# Mutating a minibinder against a MarR family regulator

The target was a MarR family winged helix-turn-helix transcriptional regulator from *Mucilaginibacter*.

Target sequence: MDNSKIAADLRMVISKIYKKLSKEMQSSNNLSLTEIITLSHLYNQQTHTPSELAVLLKVKTQSMSEVLVRLQKLHLIQKNPAEDDKRKTAITLTSNGRQLVEQTRQERDEWLINAIKQQLDEDEKKLLAKAVLLIEKIAEQQK

Starting binder: SPEGESDAERIERLYDEAESIFAKGGTLEEAMEILEELQDIDPNHPLVIDAHELVESHEHQLFDIFLAN

The predicted pose of the binder on its target:
């Protein structure tokens, strides 16, 4: 097996794993991809305006407004007047919204752990652990 | 059916469909298929460029969420 084939196969497998994980995160919460990303932004930075979120998500303002209406209906976000301009709306997570993001991250980790347990025997797990170290070595290569 | 639709009208419909996929429960794969169709029509159309940014932004940000601790 040559280096060109190994590189192509690795790229394809990384893409496949990533796509499965993103799909699993979406289905476990019954949230859209834009909804998941919106909640993550609010988890990382306490407040955003709807306009800021629309820019971050690269969506039209109307589409962002519809997403925020659904998230508010689900009790995951709340609206307050912005501190710097009371005419603007500040979006923040509720305690339910914060808990959902934290649960989603825990469930993501559990899914991967369970997939390893169910699909791999002990020798295969050892081989995978070595492969992870090799991938890290490749990723640390300068330019 | 989209028969009788101009290229510009088809681009607008497909762009709106891509946004709807992200907002309303579609998959990244479905959105990427729409982007491919848009690029086949006119890769230089402003909305096709915008659709590329939409898909890339969601893909990149989902990847960041996957890596978050």
């Amino acid at each position: 097996m040559d280096n060109s084939k190994i590189a192509a196969d690795l790229r394809m497998v990384i893409s496949k794993i990533y796509k499965k994980l993103s799909k699993e995160m979406q289905s476990s919460n019954n949230l859209s991809l834009t909804e998941i990303i919106t909640l993550s932004h609010l988890y990382n930075q306490q407040t955003h305006t709807p306009s800021e979120l629309a820019v971050l998500l690269k969506v039209k303002t109307q589409s962002m407004s519809e997403v925020l209406v659904r998230l508010q209906k689900l009790h995951l976000i709340q609206k307050n007047p912005a501190e710097d301009d009371k005419r603007k709306t500040a979006i923040t997570l509720t305690s339910n919204g914060r808990q959902l993001v934290e649960q989603t991250r825990q469930e993501r980790d559990e899914w991967l752990i369970n997939a390893i347990k169910q699909q791999l025997d002990e020798d295969e797990k050892k081989l995978l652990a070595k492969a992870v170290l090799l991938i890290e070595k490749i990723a640390e290569q300068q330019k | 059916s989209p028969e009788g639709e101009s290229d510009a009208e088809r681009i607008e419909r497909l762009y709106d469909e891509a946004e709807s996929i992200f907002a309303k429960g579609g998959t990244l794969e479905e959105a990427m298929e729409i982007l491919e169709e848009l690029q086949d029509i006119d890769p230089n159309h402003p909305l096709v460029i915008d659709a590329h940014e939409l898909v890339e932004s969601h893909e990149h940000q989902l990847f960041d969420i996957f890596l978050a601790n």

All structures and binding effects described here were computed, not measured.

## Step 1: Glu19Lys and Leu28Phe

This pair was predicted to diminish binding sharply, and the starting design remained the incumbent. In the binder's first helix, Glu19 had hydrogen-bonded to the target's Ser63 and Lys60 backbone, while Leu28 in the second only grazed the target. The variant had no reliable docking position. Placing a positive charge beside Lys60 may have hurt, though the mutations were not separated.

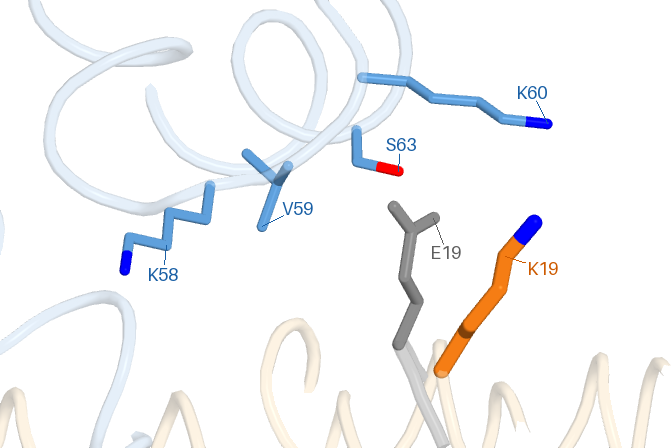
Glu19Lys near target Val59, Lys60 and Ser63, with the old side chain gray, the new one orange and target residues blue. Here and below, any dashes link polar atoms that lie close in one sampled model; only those that persist from model to model count as bonds in the text.

## Step 2: Phe66Tyr and Leu67Phe

With these third-helix mutations, the design was expected to be a stronger binder and became the incumbent. Tyr66 kept the ring's contacts with target Leu21 and Arg108, and its hydroxyl added hydrogen bonds to Asp109 and the Arg108 backbone. Phe67 lay against target Tyr18, where leucine had merely brushed Arg108. Either could have helped.

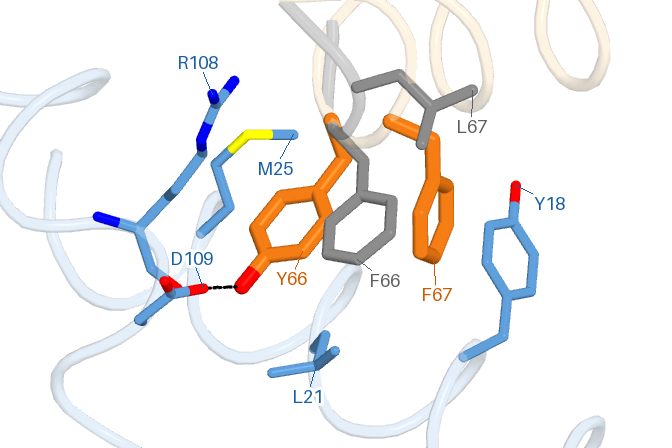
Phe66Tyr and Leu67Phe near target Tyr18, Leu21, Arg108 and Asp109.

## Step 3: Phe63Thr and Tyr66Lys

A large loss of binding was predicted, and both mutations were dropped. They removed the rings resting against target Tyr18 and Leu21, and no dependable complex emerged. Lost nonpolar surface, or a lysine facing target Arg108, could explain this.

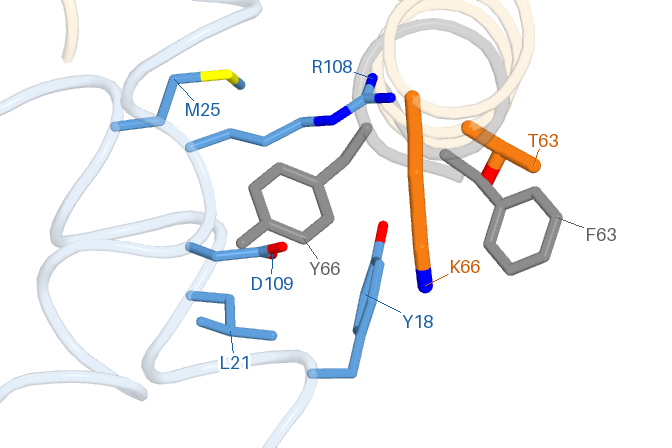
Phe63Thr and Tyr66Lys, overlaid on the earlier pose, near target Tyr18, Leu21 and Arg108.

## Step 4: Phe22Leu

Phe22Leu was predicted to boost binding and joined the incumbent. This first-helix residue gave up its side-chain contact with target Leu33, but its backbone still hydrogen-bonded to Ser32, Leu33 and Thr34. The binder's His58 also settled against Thr34. The smaller side chain may have let the surfaces fit together better.

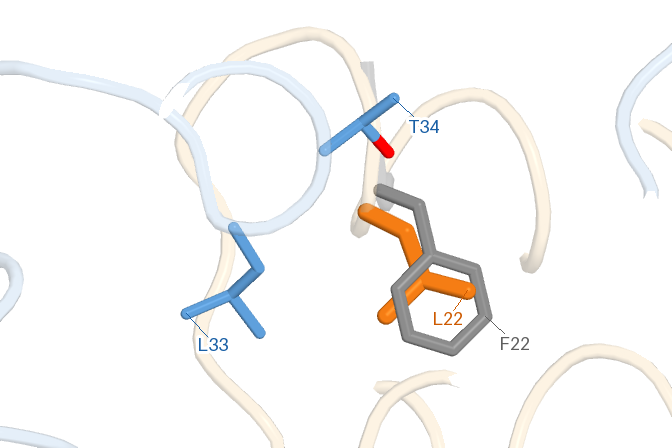
Phe22Leu beside target Leu33 and Thr34.

## Step 5: Gly26Ala and Glu53Leu

The resulting design was expected to be a weaker binder and was set aside. The backbones of the binder's loop residues Gly25 and Gly26 had hydrogen-bonded to target Gln26, and both lost that link. Position 53 stayed at the fringe of target Lys58, although binder Leu54 gained contact there. The loop may have needed glycine's flexibility, but Glu53Leu could also have contributed.

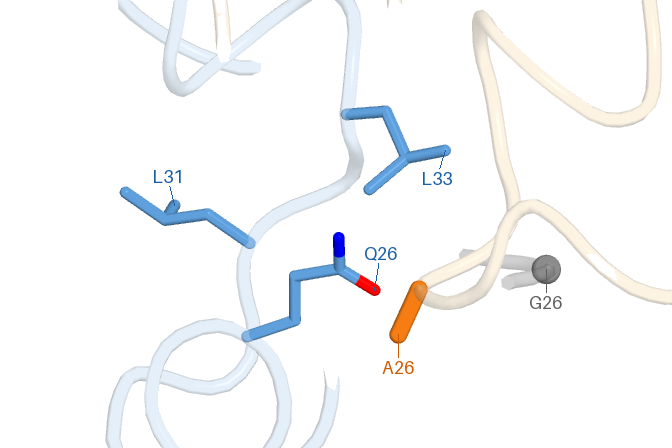
Gly26Ala near target Gln26, Leu31 and Leu33.

## Step 6: Lys24His

Predicted binding was essentially unchanged, so the incumbent stood. Lys24, in the first helix, had formed a salt bridge with target Glu66, which histidine only skimmed. The bridge apparently added little, as is common for exposed ion pairs.

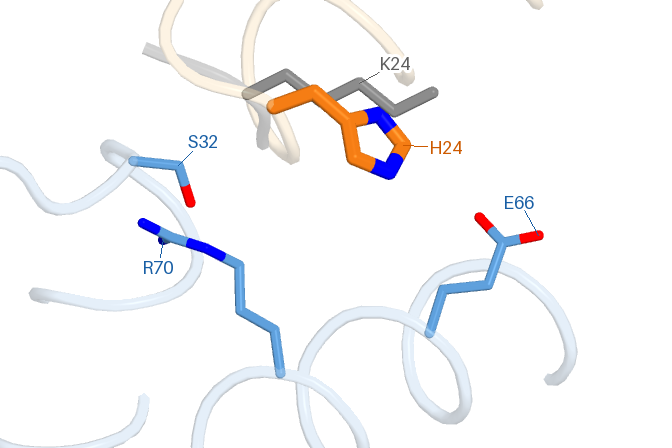
Lys24His near target Ser32, Glu66 and Arg70.

## Step 7: Glu19Asp and Ile65Asp

These mutations were predicted to diminish binding greatly and were not kept. No trustworthy pose was found. The shorter Asp19 might have fallen short of target Lys60 and Ser63, while Asp65 replaced a nonpolar side chain nestled among target Met25, Ile36, Ile37 and Ser40. This step alone could not distinguish the two effects.

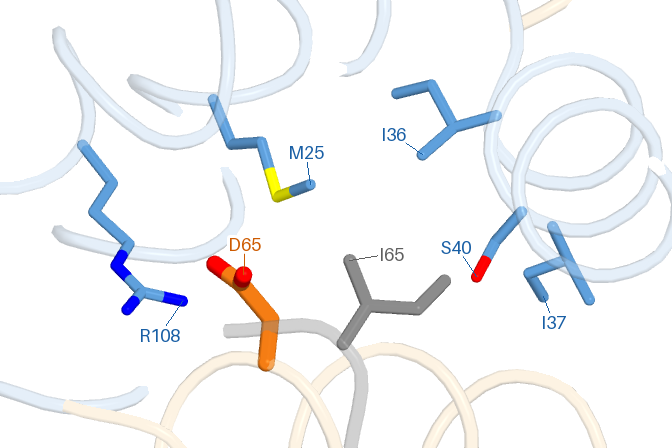
Ile65Asp, overlaid on the earlier pose, near target Met25, Ile36, Ile37, Ser40 and Arg108.

## Step 8: Ala23Met and Phe63Tyr

The variant was expected to bind about as well as the incumbent, which stayed. Met23 extended from the first helix to target Thr34, Ser63 and Val67, and binder Glu19 gained a salt bridge with Lys60. Tyr63 touched target Tyr18 as phenylalanine had. The contacts did not explain the lack of gain.

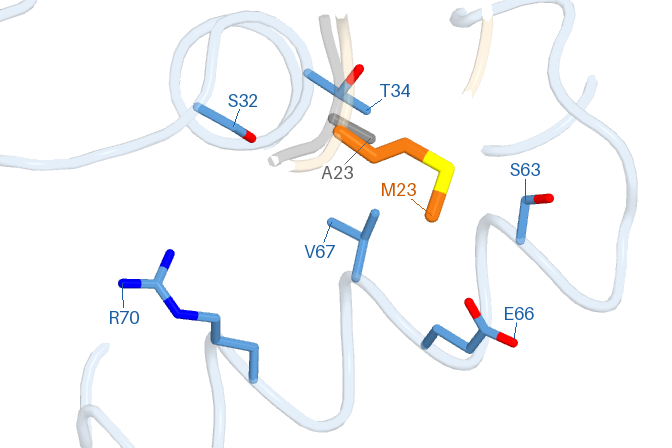
Ala23Met near target Ser32, Thr34, Ser63 and Val67.

## Step 9: Met32Phe

Met32Phe made no appreciable difference to predicted binding and was left out. Neither side chain at this second-helix position met the target consistently, and a new contact between binder Leu62 and target Ile36 brought no evident benefit.

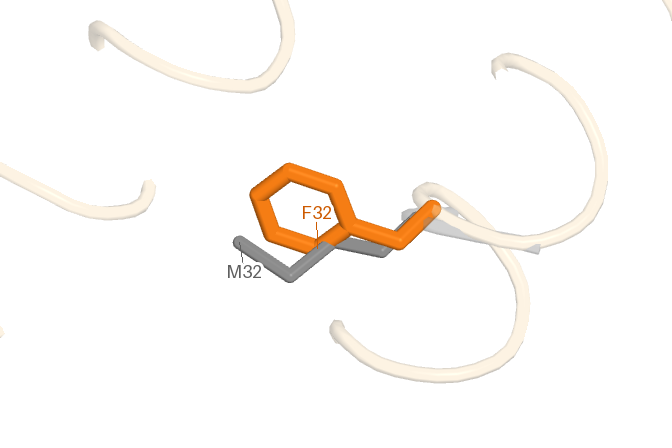
Met32Phe, with no target residue close enough to draw.

## Step 10: Gln61Ile

This single mutation was expected to make a far weaker binder and was discarded. From the third helix, Gln61 had leaned on target Ile37 and hydrogen-bonded to His41 and the Leu56 backbone. Isoleucine's side chain could form neither bond, which probably explained the absence of a credible pose.

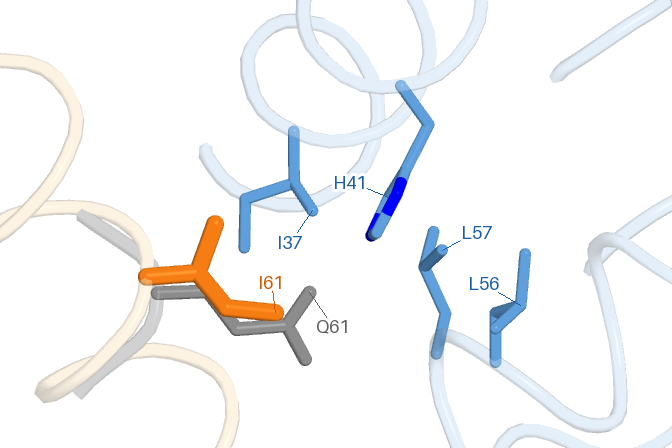
Gln61Ile among target Ile37, His41, Leu56 and Leu57.

## Step 11: Leu62Phe

Binding was predicted to hold steady, and the incumbent kept Leu62. The larger ring retained target Leu33, left Ile37 and reached Tyr18, Leu21, Ser22 and Met25. Meanwhile, binder Ile65 lost target Met25, and Gly25 lost its hydrogen bond to Gln26. Gains and losses may have cancelled.

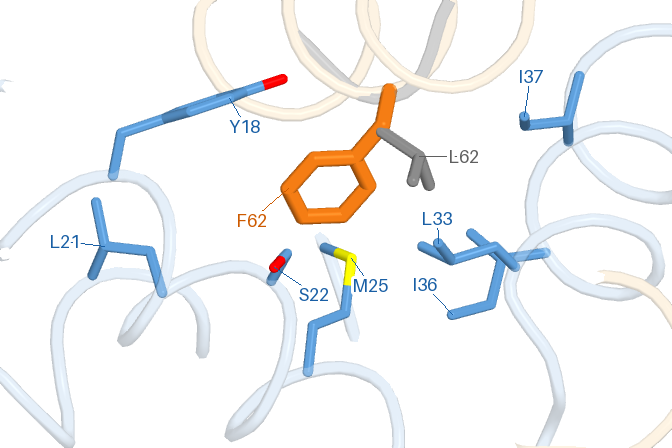
Leu62Phe among target Tyr18, Leu21, Met25, Leu33 and Ile37.

## Step 12: Leu54Trp and His58Gln

Together these were predicted to diminish binding severely, and neither was retained. His58 had sat among target Leu33, Ile37 and Leu57 while hydrogen-bonding to Thr34; Leu54 had been peripheral. The variant could not be docked with confidence. Glutamine may have filled the histidine's niche poorly, or tryptophan may have crowded the target's Lys58 loop.

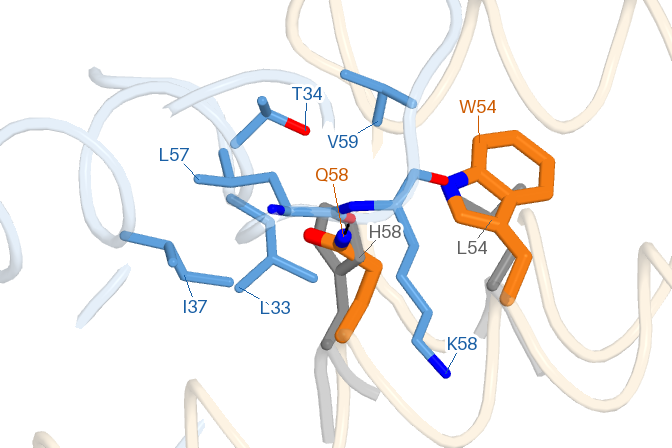
Leu54Trp and His58Gln near target Thr34, Ile37, Leu57 and Lys58.

## Step 13: Glu59Asp and Leu62Arg

The design was expected to be a much weaker binder, leaving the incumbent in place. Position 59 lost its backbone hydrogen bond to target Tyr18. Arg62 hydrogen-bonded to that tyrosine but left Ile37, and the binder's glycine loop released target Gln26. A charge in this largely nonpolar patch was plausibly costly, though it was not tested alone.

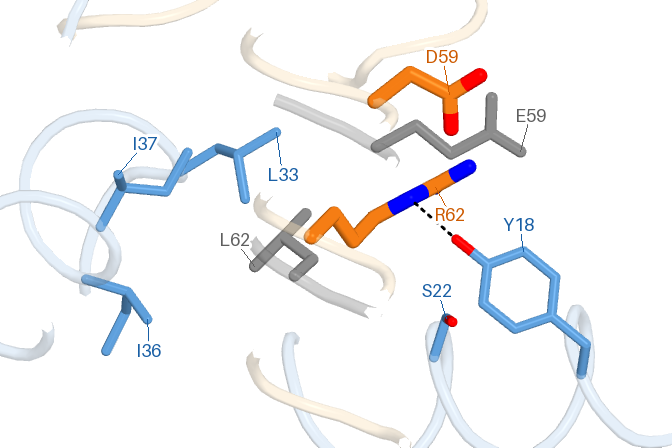
Glu59Asp and Leu62Arg near target Tyr18, Ser22, Leu33 and Ile37.

## Step 14: Ala23Val and Ile65Asp

This combination was predicted to boost binding and became the incumbent. Val23 added contacts with target Thr34 and Val67. Asp65 traded nonpolar contacts for a hydrogen bond to target Ser40 and salt bridges with Arg105 and Arg108. Target Gln26 switched from the binder's glycine loop to Leu28, Phe67 left target Tyr18, and Glu19 gained a salt bridge with Lys60.

Neither mutation could take sole credit. However, Asp65 was accommodated here, casting suspicion on Glu19Asp in step 7.

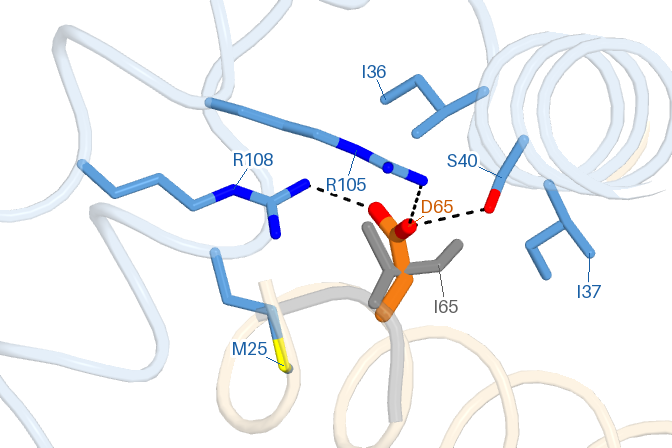
Ile65Asp near target Ile36, Ser40, Arg105 and Arg108.

## Step 15: Met32Phe and Asp64Asn

No meaningful change in binding was predicted, and neither mutation was adopted. Both positions lacked persistent target contacts before and after. A new hydrogen bond from the binder's Val23 backbone to target Arg70 seemed to matter little.

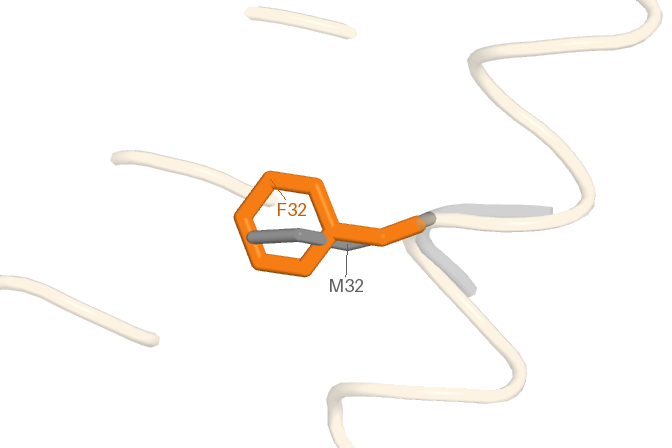
Met32Phe, with no target residue near enough to show.

## Step 16: Leu54Met

The methionine variant was expected to bind much like the incumbent and did not replace it. Met54 kept its contact with target Lys58 and added Val59, while binder Leu62 lost target Leu33. This edge position appeared to accept either nonpolar side chain.

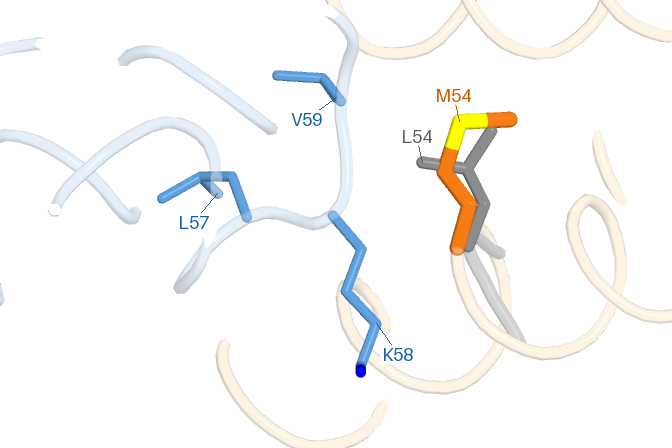
Leu54Met beside target Leu57, Lys58 and Val59.

## Step 17: Lys24His and Ser57Thr

Predicted binding again stayed level, and the incumbent was retained. His24 hydrogen-bonded to target Glu66, and Thr57 touched target Leu57 as well as Lys58. Binder Leu62, however, lost target Ile36 and Ile37, possibly offsetting those additions.

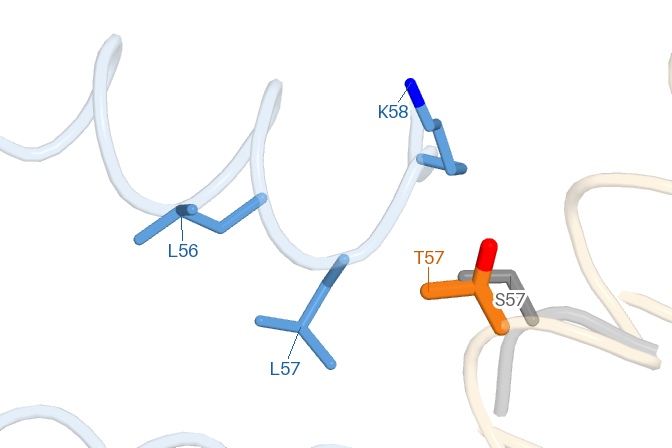
Ser57Thr beside target Leu56, Leu57 and Lys58.

## The final design

The best design came from step 14 and carried Phe22Leu, Ala23Val, Ile65Asp, Phe66Tyr and Leu67Phe. It had a confidently modelled interface and was expected to be a far stronger binder than the starting design.

Final binder: SPEGESDAERIERLYDEAESILVKGGTLEEAMEILEELQDIDPNHPLVIDAHELVESHEHQLFDDYFAN

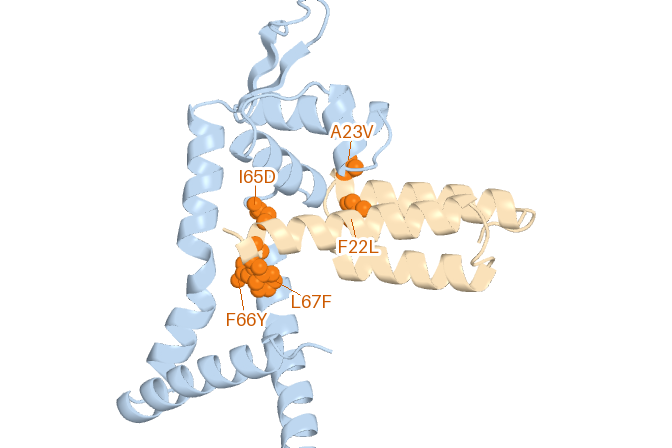
The final complex, with the target pale blue, the binder pale orange and mutated side chains as orange spheres.

## What the predictions favored

In the binder's first helix, the predictions favored Glu19 against target Lys60 and Ser63. They preferred leucine to phenylalanine at 22, where the backbone bonded to target Ser32 through Thr34, and accepted valine at 23 beside target Val67.

The third helix carried most of the interface. Gln61, bonding to target His41 and the Leu56 backbone, had the clearest individual support. His58 against target Thr34 and a nonpolar residue at 62 near Leu33 and Ile37 also looked worth preserving. Aromatic rings at 63, 66 and 67 covered target Tyr18, Leu21 and Met25, while Asp65, introduced with Val23, complemented Arg105 and Arg108.

The predictions disfavored isoleucine at 61. Paired mutations also suggested caution about altering Glu19, Gly26 or His58, removing the rings at 63 and 66, or placing positive charge at 62 or 66. The substitutions tried at 24, 32, 57 and 64, like methionine at 54, offered no clear predicted gain.